The starting design is a helical minibinder of 94 residues, and its target is a UPF0147 family protein from a Candidatus Woesearchaeota archaeon.

Target sequence: MQNTVNTVDTIVGMLSQIQEDFSVPKSIRDKIKSTISILADSGADATIKCDRSLQELDDIASDPAIPVYIRTQIWNILSILESDK

Starting design: SEKEKEIEELAEELAENKADSPPAKQLRRYAGKLFNKARKNPSEEIVEALKVVAEALKKVADKPLSKREIKEELKEALKKKGLKEAVEAIEKIN

Here is the predicted structure of the unmutated complex.
């Protein structure tokens, strides 16, 4: 992550919007809250936070309970996290 | 609009594919970037790019491709159709 502050802030903002959407099942919203907590942990290594977040979001994107319009947004978030530099 | 409906149908099609291989996951991530662009400005170019990704996803189950190989194949398919904006979006993703 070359510009870690801007990228993380962008992803947290996107995840927070999904977390506030009550048409999303609570189990999914809880997992999103967990992902936000991982990314917001100022004490953790950036690479570890990214790797853990990728794993958790991949799991969320595979959940059949998630609405399609949210699933495509998770796919976009994954693409942002996976950007190499 | 007709473009918005077509984009929604493509999102449903991509979500119904159950392939869980690394190249299939990678193609869905590329699609996610394109869907994001489509939400902001639905265009014929983005619709065509999503169709290319959907076709690639249908074919990936028969190929043991690495993430780098699928990225290059997708870029070549998009370039052949002249979809410059989509190529640039894919270039930013690893």
């Amino acid at each position: 992550m070359q510009n870690t502050v801007n990228t993380v802030d962008t992803i947290v903002g996107m995840l927070s919007q999904i977390q506030e959407d009550f048409s999303v099942p609570k189990s999914i919203r809880d997992k999103i809250k967990s992902t936000i907590s991982i990314l917001a942990d100022s004490g953790a290594d950036a690479t570890i936070k990214c790797d853990r977040s990728l794993q958790e979001l991949d799991d969320i994107a595979s959940d059949p309970a998630i609405p399609v319009y949210i699933r495509t947004q998770i796919w976009n978030i994954l693409s942002i996290l996976e950007s190499d530099k | 609009s007709e473009k918005e409906k077509e984009i929604e149908e493509l999102a449903e099609e991509l979500a119904e594919n159950k392939a869980d291989s690394p190249p299939a996951k990678q193609l869905r991530r590329y699609a996610g970037k394109l869907f994001n662009k489509a939400r902001k400005n639905p265009s014929e170019e983005i619709v065509e790019a999503l169709k290319v990704v959907a076709e690639a996803l249908k074919k990936v189950a028969d190929k043991p491709l690495s993430k780098r190989e699928i990225k290059e194949e997708l870029k070549e398919a998009l370039k052949k159709k002249g979809l410059k904006e989509a190529v640039e979006a894919i270039e930013k993703i690893n």

The binder lays its first two helices against a largely helical surface of the target. From helix 1, E12 and A15 rest on target V68, and L14 on target W75. From helix 2, R28 also leans on W75, F35 covers target T72 and W75, and N36 meets target N76. Binder R29 lies across target L78 and S79 and forms salt bridges with target D58 and E82, while K67 in helix 4 also pairs with E82.

Every structure and outcome here is computed, and none has been confirmed by experiment. Each mutant is made from the running best, initially the starting design, and compared with it.

## Mutant 1: A11L

If we make A11L, do we lose affinity?

Prediction: Yes, affinity falls sharply. Binder A11 in helix 1 only grazes target V68 and T72, and with leucine there the binder has no reliable placement. The likely reason is that the gap fits a methyl group and little more. A11 stays.

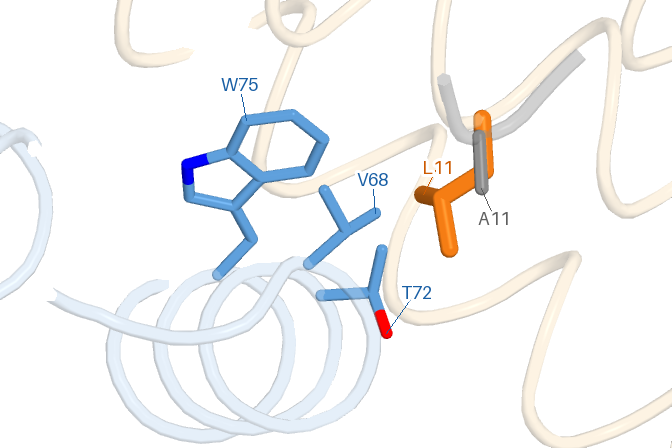
A11L laid onto the earlier pose, with the old side chain in gray, the new one in orange, and target V68, T72 and W75 in blue. The close-ups each come from a single predicted structure, whose polar contacts are dashed; the description keeps to bonds found in a majority of the models.

## Mutant 2: N36L

Would you expect N36L to help this binder engage the target?

Prediction: No, it should greatly hinder engagement. Binder N36 in helix 2 sits against target N76, and the mutant's docking is uncertain. Leucine is similar in size but cannot hydrogen bond through its side chain, so it may be a poor neighbor for the target's polar amide. N36 is retained.

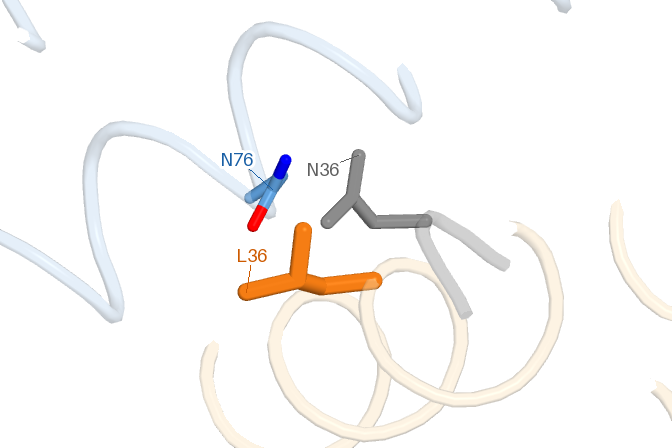
N36L beside target N76.

## Mutant 3: A15R

Is the A15R variant worth pursuing for binding?

Prediction: No, it binds far worse. Binder A15 in helix 1 nestles against target V68, and no convincing complex emerges with arginine. A long, charged side chain probably crowds this close nonpolar contact. The starting design is still the running best.

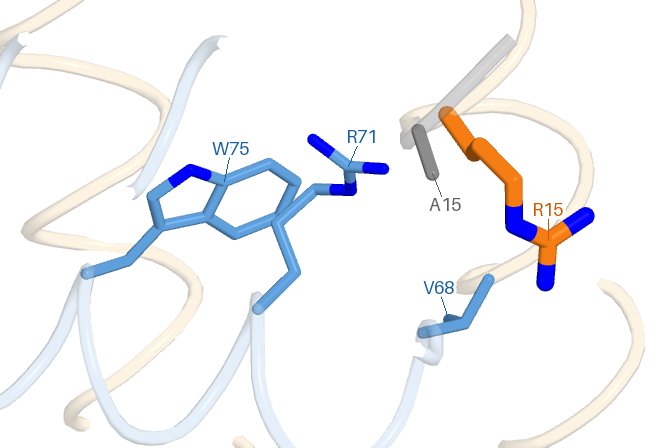
A15R laid onto the earlier pose, with target V68, R71 and W75.

## Mutant 4: V60K

If we make V60K, do we lose affinity?

Prediction: No, we gain it. Neither valine nor lysine at this helix 3 position keeps in contact with the target. Elsewhere, however, the binder's terminal N94 gains hydrogen bonding to the backbone of target E82, partly through its own backbone. The benefit therefore seems indirect, perhaps a change in how the binder's tail settles. V60K is carried forward.

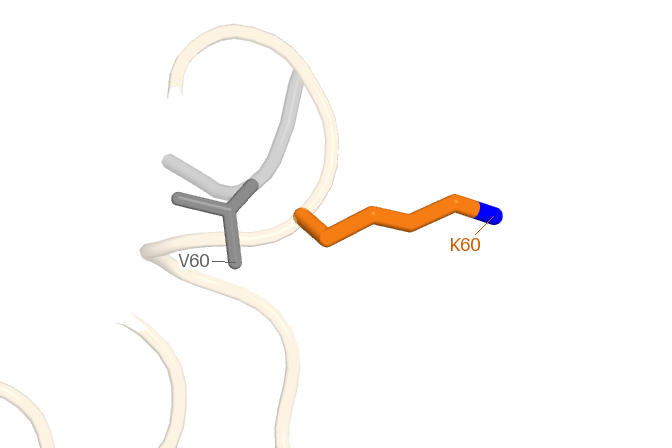
V60K, with no target residue near enough to draw.

## Mutant 5: P22E and A77E

Would you expect P22E with A77E to help this binder engage the target?

Prediction: Yes, the pair should help. Binder positions 22 in helix 2 and 77 in helix 4 have no lasting target contact before or after, so contacts do not explain the gain. The glutamates might affect helix stability or overall charge, but neither can be credited alone. Both join V60K in the running best.

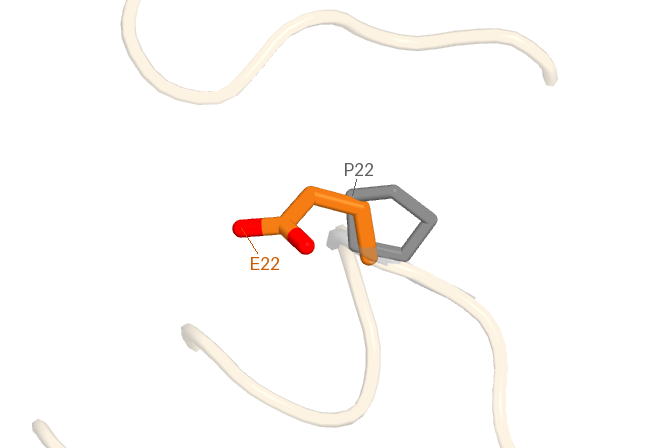
P22E, with no target residue close enough to show.

## Mutant 6: R28I and K92I

Is the variant with R28I and K92I worth pursuing for binding?

Prediction: No, it binds much worse. In the running best, R28 in helix 2 lies against target W75, and K92 in helix 5 makes a backbone-to-backbone hydrogen bond with target D84. The mutant cannot be placed with confidence. Isoleucine may lack arginine's reach over an aromatic ring, or may disturb the end of helix 5. Either could be responsible, and both substitutions are dropped.

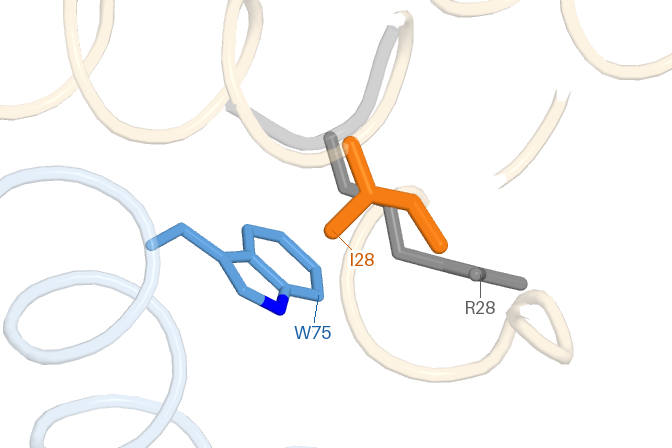
R28I laid onto the earlier pose, beside target W75.

## Mutant 7: L14E and Q26N

If we make L14E and Q26N, do we lose affinity?

Prediction: Yes, a great deal. Binder L14 in helix 1 presses on target W75, while Q26 in helix 2 just brushes target E82. With both replaced, no dependable binding arrangement appears. Trading a hydrophobic contact for a carboxylate beside tryptophan is a plausible cause, although Q26N may contribute. Neither is kept.

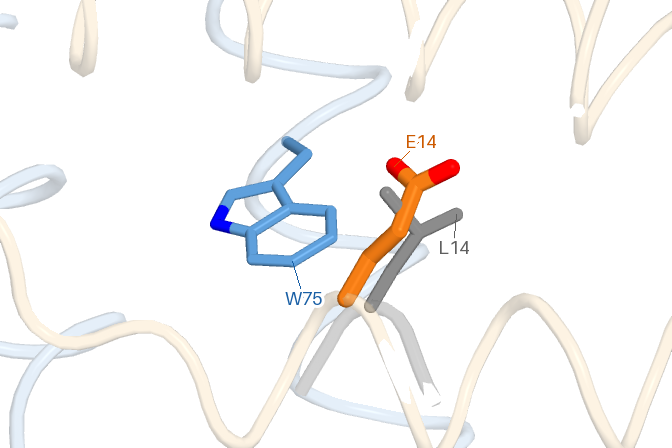
L14E next to target W75.

## Mutant 8: R28S and F35D

Would you expect R28S with F35D to help this binder engage the target?

Prediction: No, they should severely hinder engagement. In the running best, these helix 2 residues meet the target at W75 (R28) and T72 (F35). The mutant's position on the target is unresolved. Serine and aspartate are both short and polar, so together they probably strip away needed packing surface. R28 and F35 stay.

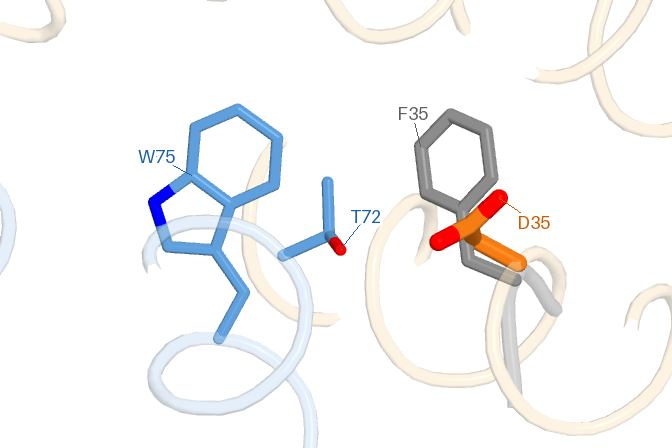
F35D laid onto the earlier pose, with target T72 and W75.

## Mutant 9: V47L

Is the V47L variant worth pursuing for binding?

Prediction: Yes, it binds better. Binder position 47 in helix 3 makes no consistent target contact with either side chain, so the interface offers no direct explanation. Leucine generally suits a helix better than valine does and might steady the binder's fold. V47L enters the running best.

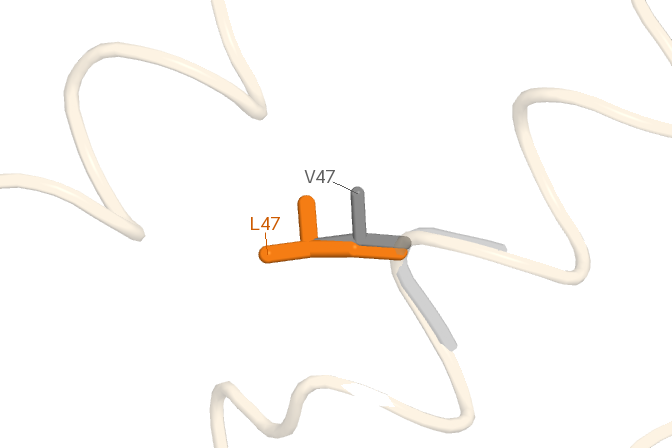
V47L, with no target residue within drawing distance.

## Mutant 10: I93N

If we make I93N, do we lose affinity?

Prediction: Yes, affinity falls. I93, in the binder's tail, rests on target S79. Asparagine instead sits against target S83 and hydrogen bonds to it through its own backbone. Meanwhile, binder K92 and N94 lose their hydrogen bonds to the backbones of target D84 and E82, respectively. Isoleucine seems to hold the tail in register, and it is retained.

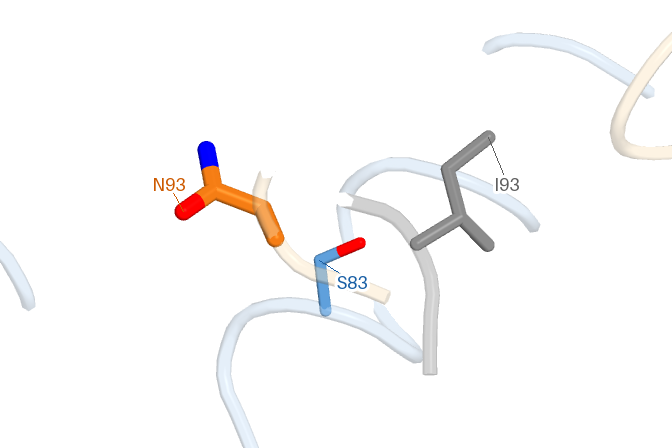
I93N beside target S83, with the old binder laid onto the new pose.

## Mutant 11: E12F and R39H

Would you expect E12F with R39H to help this binder engage the target?

Prediction: No, they should hinder engagement. In helix 1, F12 contacts target V68 as E12 does. In helix 2, the running best's R39 hydrogen bonds to target T72, whereas the shorter histidine holds no contact. Binder F35 regains its packing against target W75, apparently without making up the difference. The lost hydrogen bond is a reasonable suspect, but E12F is not cleared. Both are set aside.

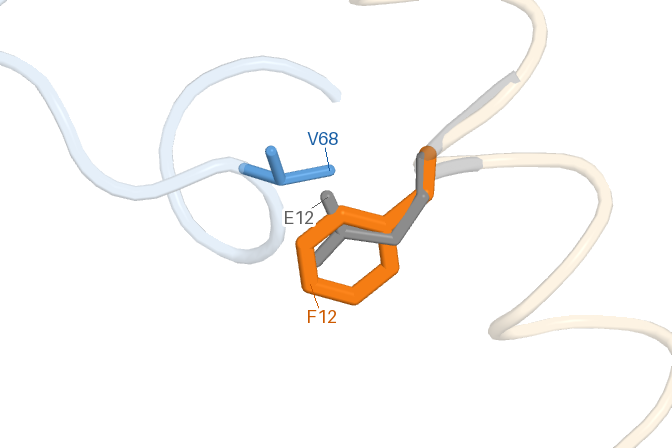
E12F against target V68.

## Mutant 12: K67R

Is the K67R variant worth pursuing for binding?

Prediction: Not for binding; it is about unchanged. Lysine and arginine at this helix 4 position both form a salt bridge with target E82, which suggests that either positively charged group serves. The running best keeps K67.

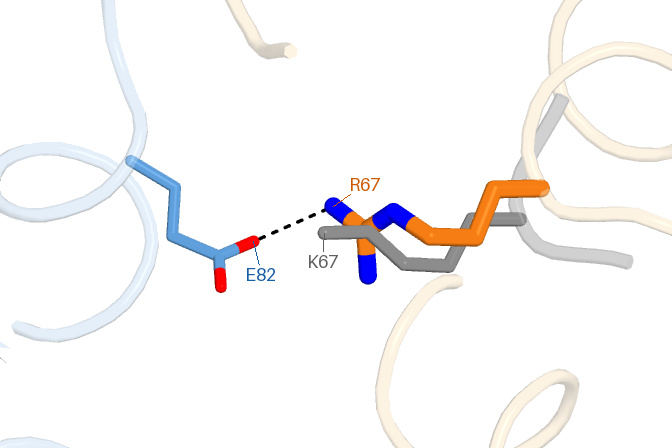
K67R with target E82.

## Mutant 13: L14V and K67D

If we make L14V and K67D, do we lose affinity?

Prediction: Yes, affinity drops steeply. V14 in helix 1 still touches target W75, but D67 in helix 4 gives up the salt bridge to target E82. Binder K92 and N94 also lose their hydrogen bonds to the target backbone. Reversing the charge may repel E82 and unsettle the tail, though the smaller valine could share the blame. Neither is carried forward.

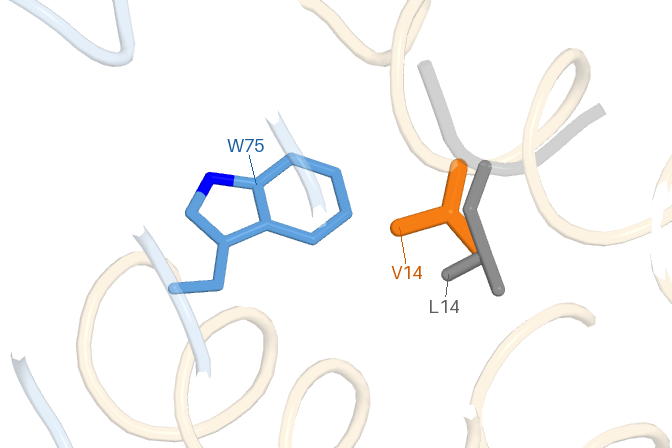
L14V beside target W75.

## Mutant 14: K33I

Would you expect K33I to help this binder engage the target?

Prediction: No, it should strongly hinder engagement. Binder K33 in helix 2 only skims target N76 and S79. Isoleucine settles onto S79, while binder I93 loses its contact there and K92 and N94 lose their backbone pairing with target D84 and E82. The branched side chain appears to displace the tail, so a new contact can cost more than it brings. K33 stays.

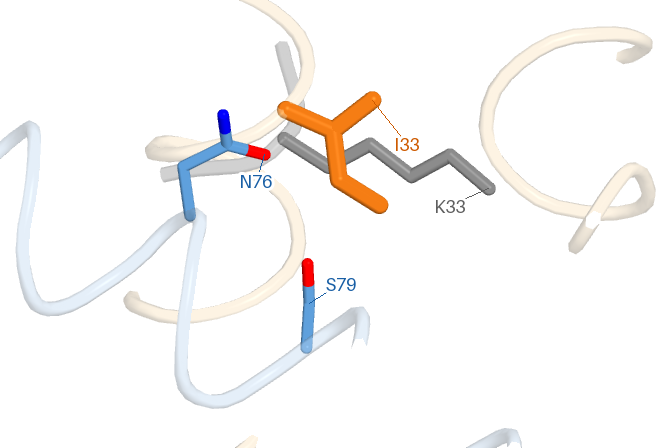
K33I with target N76 and S79.

## Mutant 15: R28Y and A31Y

Is the variant with R28Y and A31Y worth pursuing for binding?

Prediction: No, it binds far worse. From helix 2, R28 leans on target W75 and A31 lightly touches it. With two tyrosines, the binder finds no trustworthy fit. Aromatic rings can stack with tryptophan, but these may overfill the space, or the arginine itself may be missed. Both substitutions are discarded.

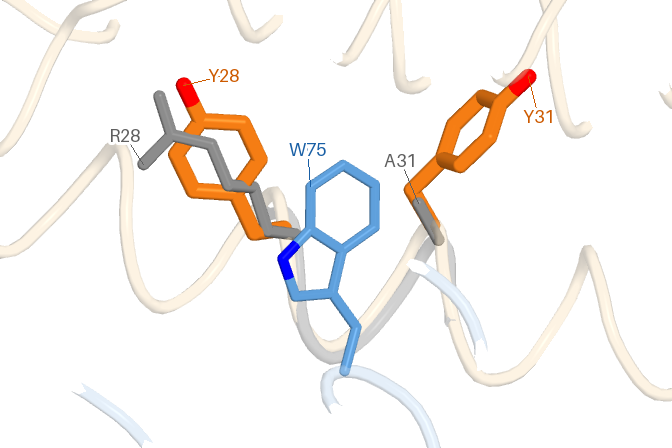
R28Y and A31Y laid onto the earlier pose, near target W75.

## Mutant 16: K33A

If we make K33A, do we lose affinity?

Prediction: No, affinity is roughly kept. Alanine at this helix 2 position grazes target N76 and S79 much as lysine does. The charge thus looks dispensable, supporting the idea that K33I suffers from what isoleucine adds. With no clear gain, the running best keeps K33.

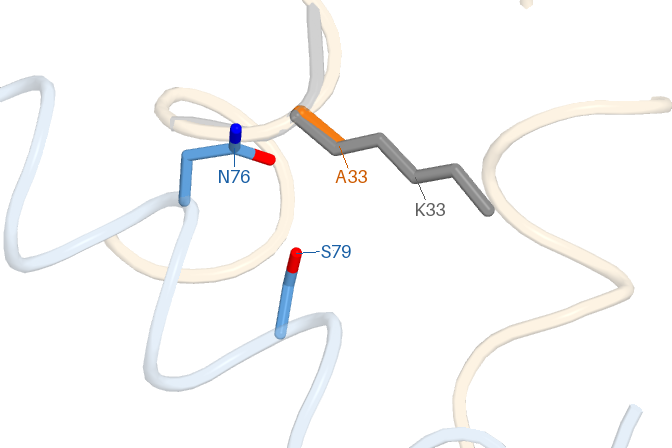
K33A near target N76 and S79.

## The overall best and what the target wants

The overall best is mutant 9, which carries P22E, V47L, V60K and A77E.

Final design: SEKEKEIEELAEELAENKADSEPAKQLRRYAGKLFNKARKNPSEEILEALKVVAEALKKKADKPLSKREIKEELKEELKKKGLKEAVEAIEKIN

It is predicted to bind far better than the starting design, with a confidently modelled interface. None of its substituted residues holds a steady contact with the target, so their benefit is presumably indirect.

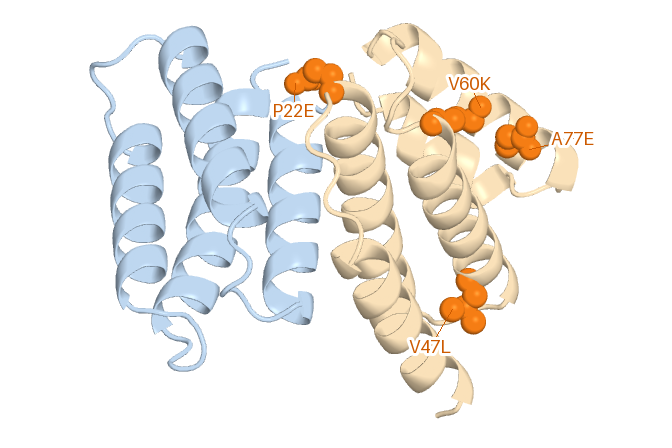
The final complex, with the target in pale blue, the binder in pale orange, and side chains that differ from the start as orange spheres.

The predictions favor a close fit around target V68, T72 and W75. That means small side chains at binder positions 11 and 15 and, on the evidence of paired substitutions only, a hydrophobic L14, a long R28, a small A31 and an aromatic F35. Beside this patch, they favor polar partners: binder N36 for target N76, and probably R39 for target T72.

The target's acidic residues are best met by positive charge. Binder R29, never varied here, bridges target D58 and E82, and either lysine or arginine at position 67 pairs with E82. The predictions also favor a tail seated by hydrophobic I93 on target S79, with binder K92 and N94 pairing backbone to backbone with target D84 and E82.

They argue against bulk at the tight alanine sites, acidic replacements for packing residues, a negative charge facing target E82, and a side chain at binder position 33 that competes with the tail. What they favor is preserving this contact surface while refining the helices that support it.